Target, the archaeal DNA-directed RNA polymerase subunit Rpo11: MELELVEKCGTAVRLKIRGEGHTFCNVLRKKLHEDDRVETAAYSIDHPLLEHPEMYIKVKKGKSPKRALIRAAKKLVEDYEEVQKKMEKALKDRK

Starting nanobody (VHH), numbered sequentially along the chain: QVQLQESGGGLVQPGGSLRLSCAASGTSVSNLFMGWYRQAPGKERELVASIDLFPKTYYAESVEGRFTISRDNVKNTLYLQMNSLKPEDTAMYYCRDYSYDSWGQGTQVTVSS

All structures and binding outcomes below were computational predictions, and none was measured.

The first mutant, S30D, was predicted to bind about as well as the starting design. Binder position 30, in CDR1, only grazed target K58 as either serine or aspartate, so the added negative charge formed no salt bridge with the lysine. The starting design remained the incumbent, the best design so far and the parent of the next mutant.

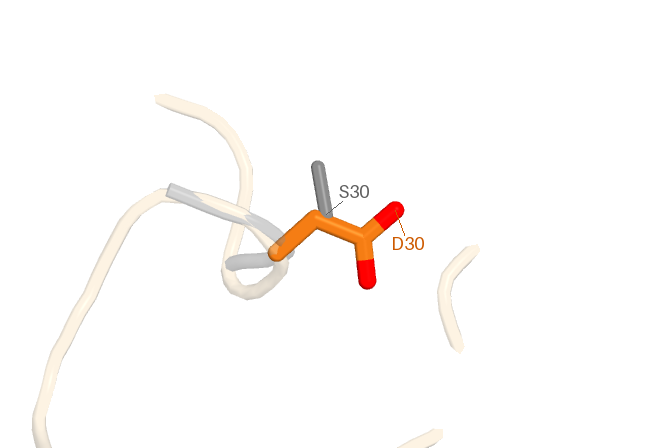
S30D, with the old side chain gray and the new one orange; target residues, blue in close-ups, are too distant to appear here. Only one of the repeated predictions is pictured each time, with dashes for its possible hydrogen bonds; the text follows the consensus of the predictions, so the two can differ.

With T57I, the binder was expected to rank alongside the incumbent. Neither side chain at this CDR2 position made lasting contact with the target. Binder N31 lost its packing against target T40 at no evident cost, and the change was not kept.

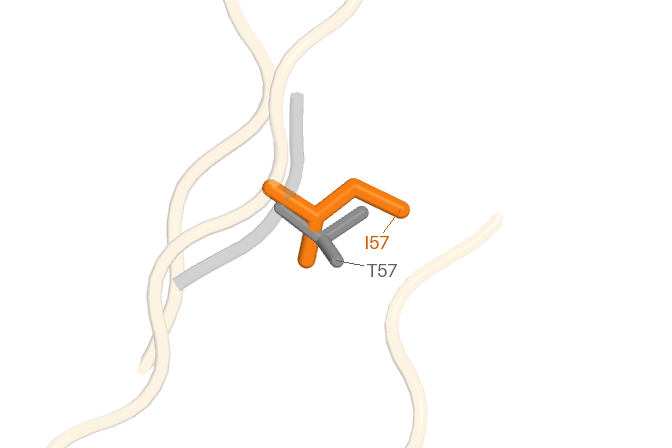
T57I, with no target residue near enough to be drawn.

The F33P+F54Y+Y98M mutant showed far poorer predicted binding. In the incumbent, F33 of CDR1 lay against target A42, S44 and Y56, and F54 of CDR2 covered a strand patch formed by target E7, C9, A12, V13, R14 and Y56. Y98 of CDR3 rested on target S44 and made a backbone hydrogen bond to target R29. The mutant could not be placed reliably, and the loss could not be assigned to any one change.

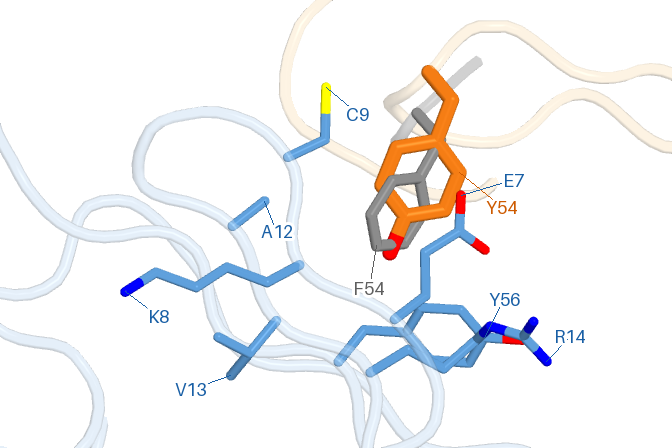
F54Y laid onto the earlier design's pose, with target E7 to C9, A12 to R14 and Y56.

In the M34L+S99N mutant, modelled recognition of the target improved over the incumbent. N99 in CDR3 preserved the serine's hydrogen bond to target T40 and backbone hydrogen bond to target R29, and also packed against target A42. The slightly longer polar side chain may have filled this site better, although an indirect effect of L34 in CDR1, which like the methionine had no stable target contact, could not be excluded. Both changes were carried forward.

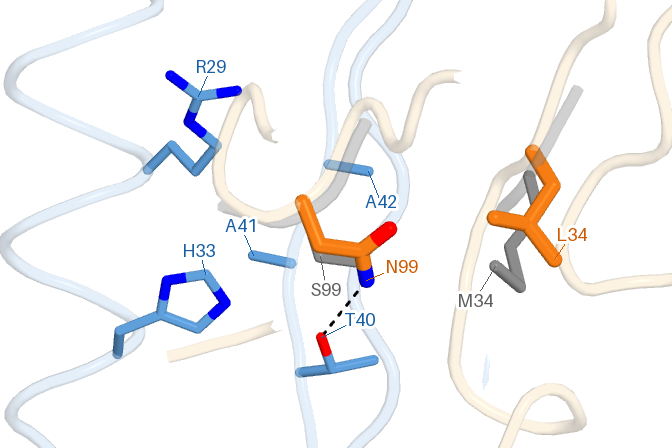
S99N and M34L, with target R29, H33, T40, A41 and A42.

Versus the incumbent, F54N+Y100L was predicted to bind far worse. Binder F54 had spanned the strand patch, now including target K8, and Y100 in CDR3 had leaned on target H33 in a helix. No dependable binding mode emerged for the mutant. Loss of broad aromatic surface at either site was a plausible cause.

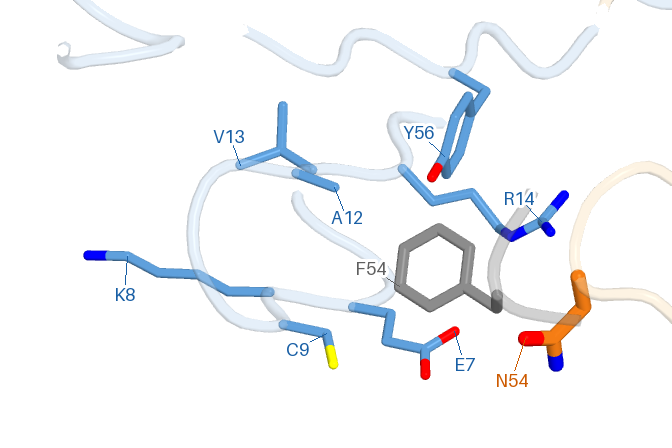
F54N, with target E7 to C9, A12 to R14 and Y56.

The changes V29I+S30D+R96K produced an improvement in computed binding. Binder positions 29 in CDR1 and 96 in CDR3 had no persistent target contact before or after, and D30 again merely brushed target K58. The contacts did not explain the gain. All three changes entered the incumbent.

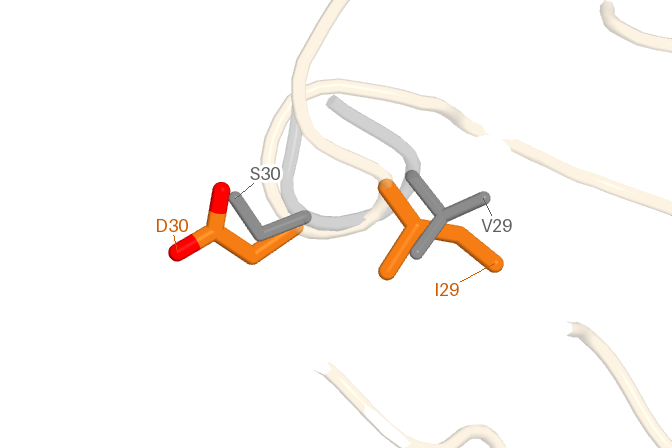
S30D and V29I, with no target residue near enough to be drawn.

The S50T+F54W+Y100S mutant was predicted to bind the target much worse. T50 in CDR2 lost the serine's hydrogen bond to target H47, and S100 gave up the packing on target H33. Binder W54 still covered most of the strand patch and hydrogen-bonded to target E7. Binder N99 found new hydrogen bonds but lost its backbone bond to target R29, while binder Y98 lost a main-chain bond that the incumbent made with target Y43. The new bonds evidently did not compensate.

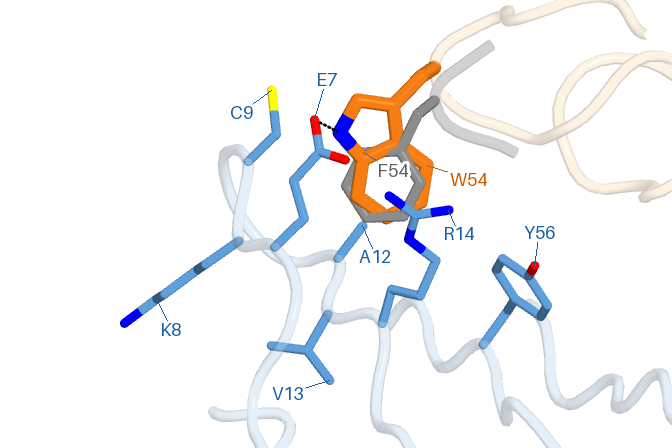
F54W, with target E7 to C9, A12 to R14 and Y56.

With T57I, now made on the updated incumbent, the binder was expected to rank above its parent. Residue 57 still had no lasting target contact, but its neighbor Y58 gained packing against target P48. Isoleucine may have helped to seat that ring on the target loop. The change was kept, and its earlier neutral result suggested that its value depended on the surrounding sequence.

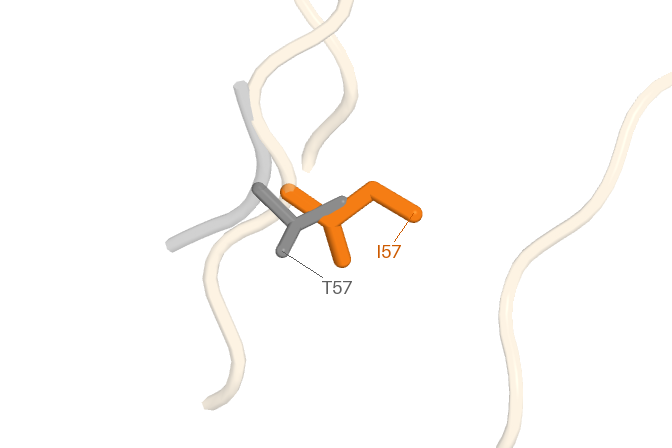
T57I, with no target residue within drawing distance.

The F33Y+N99Q+D101L mutant showed much poorer predicted binding. Leucine at CDR3 position 101 abolished the aspartate's salt bridge with target R29, leaving only glancing contacts, and binder Y33 lacked the phenylalanine's packing on target A42. The longer Q99 reached the backbone of target E39 and A41, but binder Y98 lost its backbone hydrogen bonds to target R29 and Y43. Looser anchoring of CDR3 probably contributed.

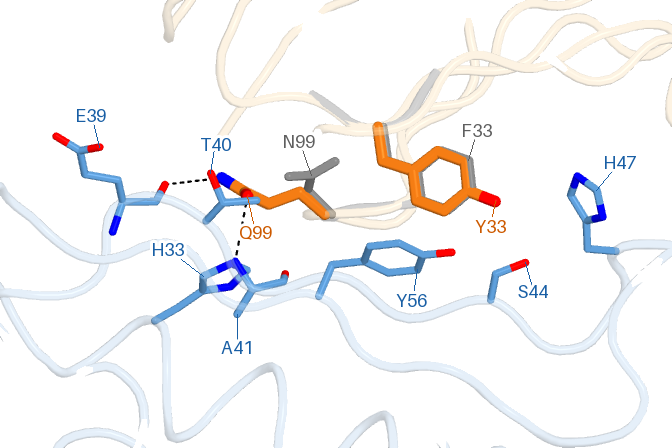
N99Q and F33Y, with target H33, E39 to A41, S44, H47 and Y56.

In the D52M+F54N mutant, modelled recognition was far poorer than in the incumbent. In CDR2, M52 lost the aspartate's packing on target Y56, and N54 exchanged the whole strand patch for a hydrogen bond to target E54. Binder N31 also parted from target T40 and K58, and binder F33 from target S44. A small amide seemed a poor substitute for the phenyl ring, though its effect was not isolated.

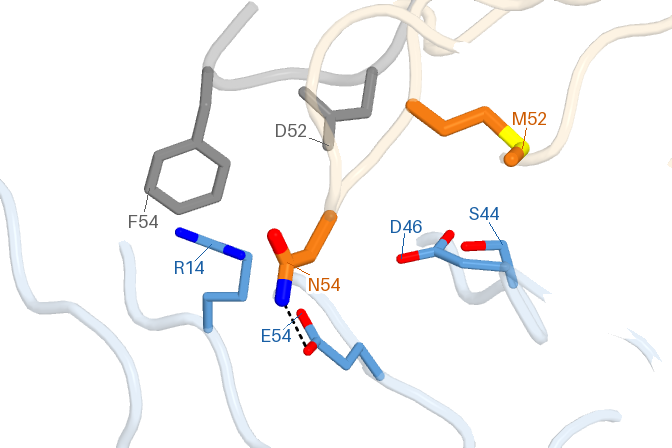
F54N and D52M, with the old binder laid onto the new pose beside target R14, S44, D46 and E54.

Versus the incumbent, S50D+Y58F was predicted to bind worse. Local CDR2 contacts survived: D50 hydrogen-bonded to target H47 and also packed against it, and F58 lay on target H47, P48 and L49 as the tyrosine had. The losses came elsewhere, as binder N31 shifted its packing from target T40 to E39, binder F33 left target S44, and binder Y98 lost its bond to target Y43. This suggested a small, unfavorable shift across the interface.

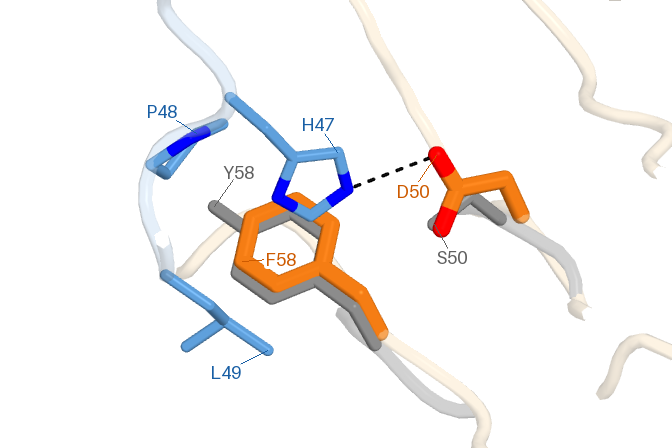
Y58F and S50D, with target H47, P48 and L49.

The changes D52G+L53V caused a large decline in computed binding. Glycine removed the side chain that had rested on target Y56, and binder residue 53 moved from target T40 to Y56. Binder F33 and F54 lost contact with target S44 and K8, respectively. A flexible glycine beside a shorter, branched side chain may have reshaped CDR2.

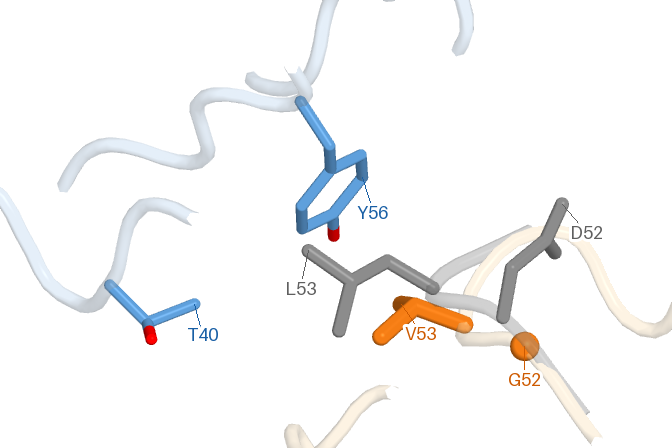
L53V and D52G, with target T40 and Y56.

The Y98L mutant was predicted to bind the target far worse. The tyrosine had packed on target S44 while its backbone bonded to target R29 and Y43, whereas the leucine mutant had no reliable placement. As the only change, it marked position 98 as critical, perhaps because a flat ring supported the backbone arrangement in a way that a branched aliphatic group could not.

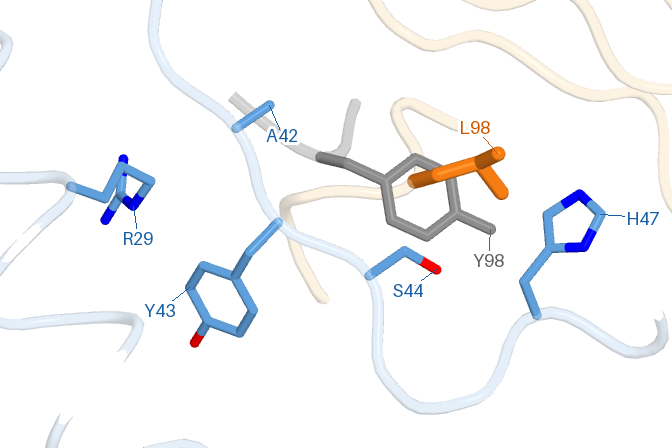
Y98L, with target R29, A42, Y43, S44 and H47.

With Y58L+Y98D, the binder was expected to rank far below the incumbent. Binder L58 lay against target L49 and L50, no longer covering H47 and P48. Binder D98 retained the backbone bond to target R29 but lost target Y43 and S44, and neighboring N99 traded its hydrogen bonds to target R29 and T40 for bonds to H33. The result again fitted a need for a ring at 98, although Y58L may have shared the blame.

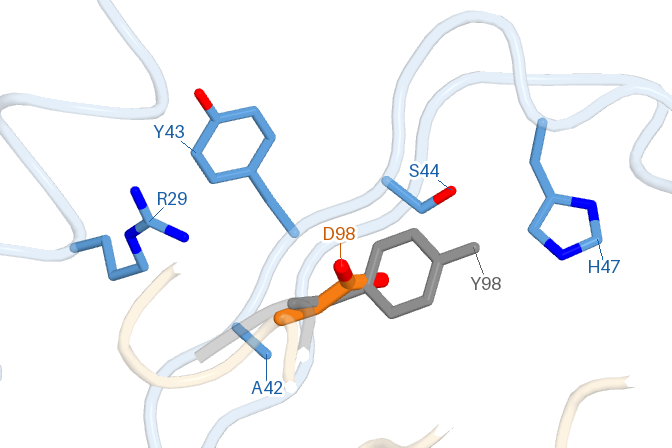
Y98D, with target R29, A42, Y43, S44 and H47.

The Y100R mutant showed far poorer predicted binding. Arginine still lay against target H33, but binder N31 lost its packing on target T40 and binder Y98 its main-chain bond to target Y43. Simply reaching the histidine was therefore insufficient. An aromatic ring may have suited it better, and a positive charge may have been unwelcome near target R29.

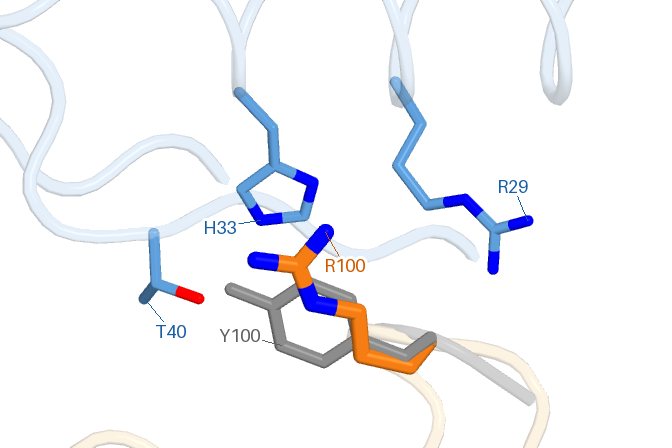
Y100R, with target R29, H33 and T40.

In the Y98F mutant, modelled recognition was about equal to that of the incumbent. Phenylalanine preserved the packing on target S44 and the backbone bonds to target R29 and Y43. Set beside Y98L, this implied that the ring mattered and the hydroxyl was dispensable. The incumbent kept its tyrosine.

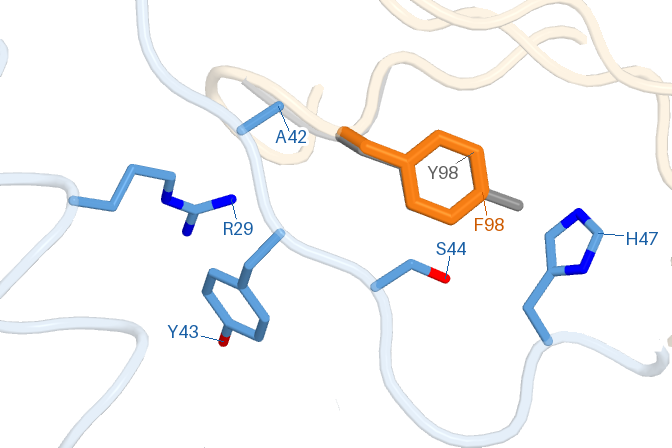
Y98F, with target R29, A42, Y43, S44 and H47.

Versus the incumbent, F54L+Y100D+D101Y was predicted to bind much worse. Binder L54 reached only E7, C9 and Y56 of the target's strand patch, and D100 lost target H33. Binder Y101 replaced the salt bridge to target R29 with packing on target H22 and Y43 and hydrogen bonds to the backbone of target Y43 and I45. These additions apparently could not offset the lost packing and charge pairing.

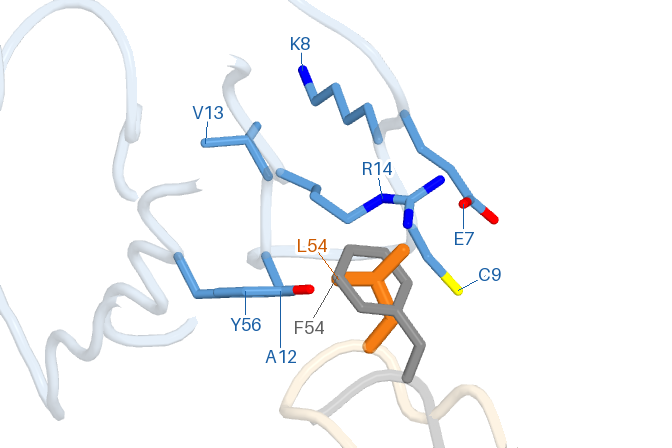
F54L, with target E7 to C9, A12 to R14 and Y56.

The changes D52I+N99Y+Y100F brought a steep decline in computed binding. Binder D52 had contacted target Y56, N99 had engaged target R29, T40 and A42, and Y100 had rested on target H33. Tyrosine may have been too bulky for a site that accepted serine and asparagine, but the modelled complex was too uncertain to confirm this.

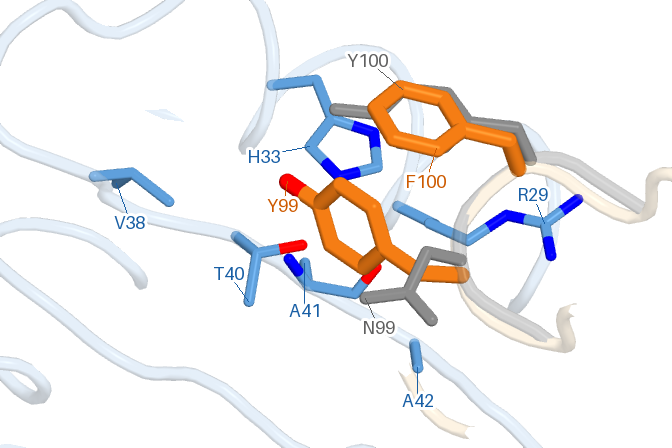
N99Y and Y100F laid onto the earlier design's pose, with target R29, H33, V38 and T40 to A42.

The F33G+Y58Q mutant was predicted to bind the target far worse. Binder G33 lost all packing on target A42, S44 and Y56, and Q58 only skimmed target H47 and L50. Binder D52 left target Y56 and formed a salt bridge with target R14, which seemed too little to replace two aromatic contact surfaces.

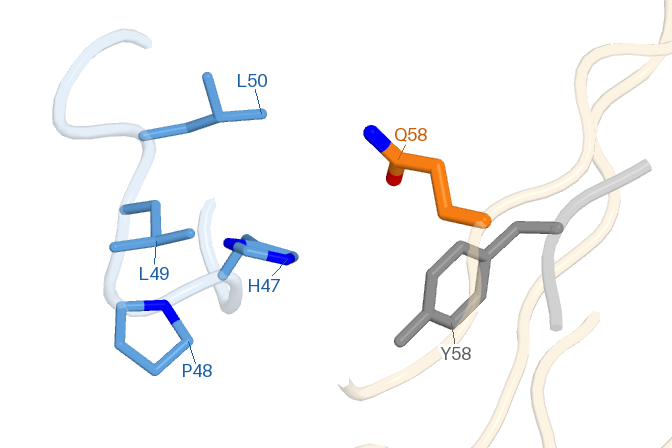
Y58Q, with target H47, P48, L49 and L50.

The best design overall carried V29I+S30D+M34L+T57I+R96K+S99N. It had a confidently modelled interface and was predicted to bind far better than the starting nanobody.

Final sequence: QVQLQESGGGLVQPGGSLRLSCAASGTSIDNLFLGWYRQAPGKERELVASIDLFPKIYYAESVEGRFTISRDNVKNTLYLQMNSLKPEDTAMYYCKDYNYDSWGQGTQVTVSS

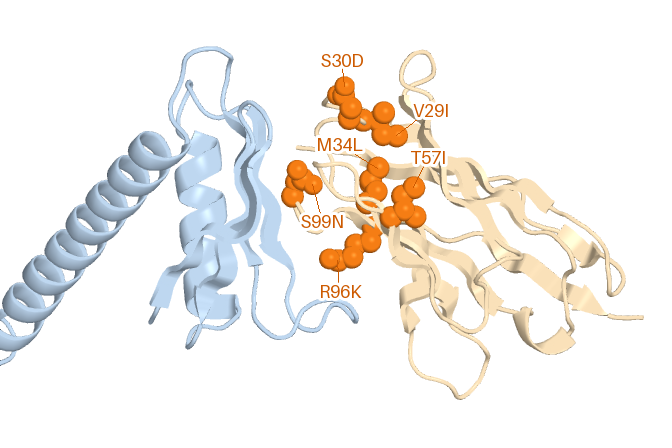
The whole final complex, with the target pale blue, the binder pale orange and side chains that differ from the start as orange spheres.

The predictions favored a binder that laid aromatic side chains across Rpo11: F33 on target A42, S44 and Y56, F54 on the strand patch around target C9 and A12, Y58 on the target loop from H47 to L49, Y98 on target S44, and Y100 on target H33. Single changes supported this at position 98, where phenylalanine served but leucine did not, and at 100, where arginine could not replace tyrosine. Evidence for the other rings came only from combined changes.

Around these rings, the favored design used compact polar residues: N31 bonding to target E39 and K58, S50 to target H47 and N99 to target T40, with D52 against target Y56 and D101 paired with target R29. Binder L53 added packing on target T40, as did framework L47 on target H47 and P48. Apart from S99N, the retained changes lay at positions with little or no target contact. The predictions thus favored refining the residues behind the interface while preserving the CDR3 backbone bonds to target R29 and Y43. They disfavored mutants that removed the rings, put arginine at 100, replaced D52 or gave up the D101 salt bridge, even when new hydrogen bonds appeared in exchange.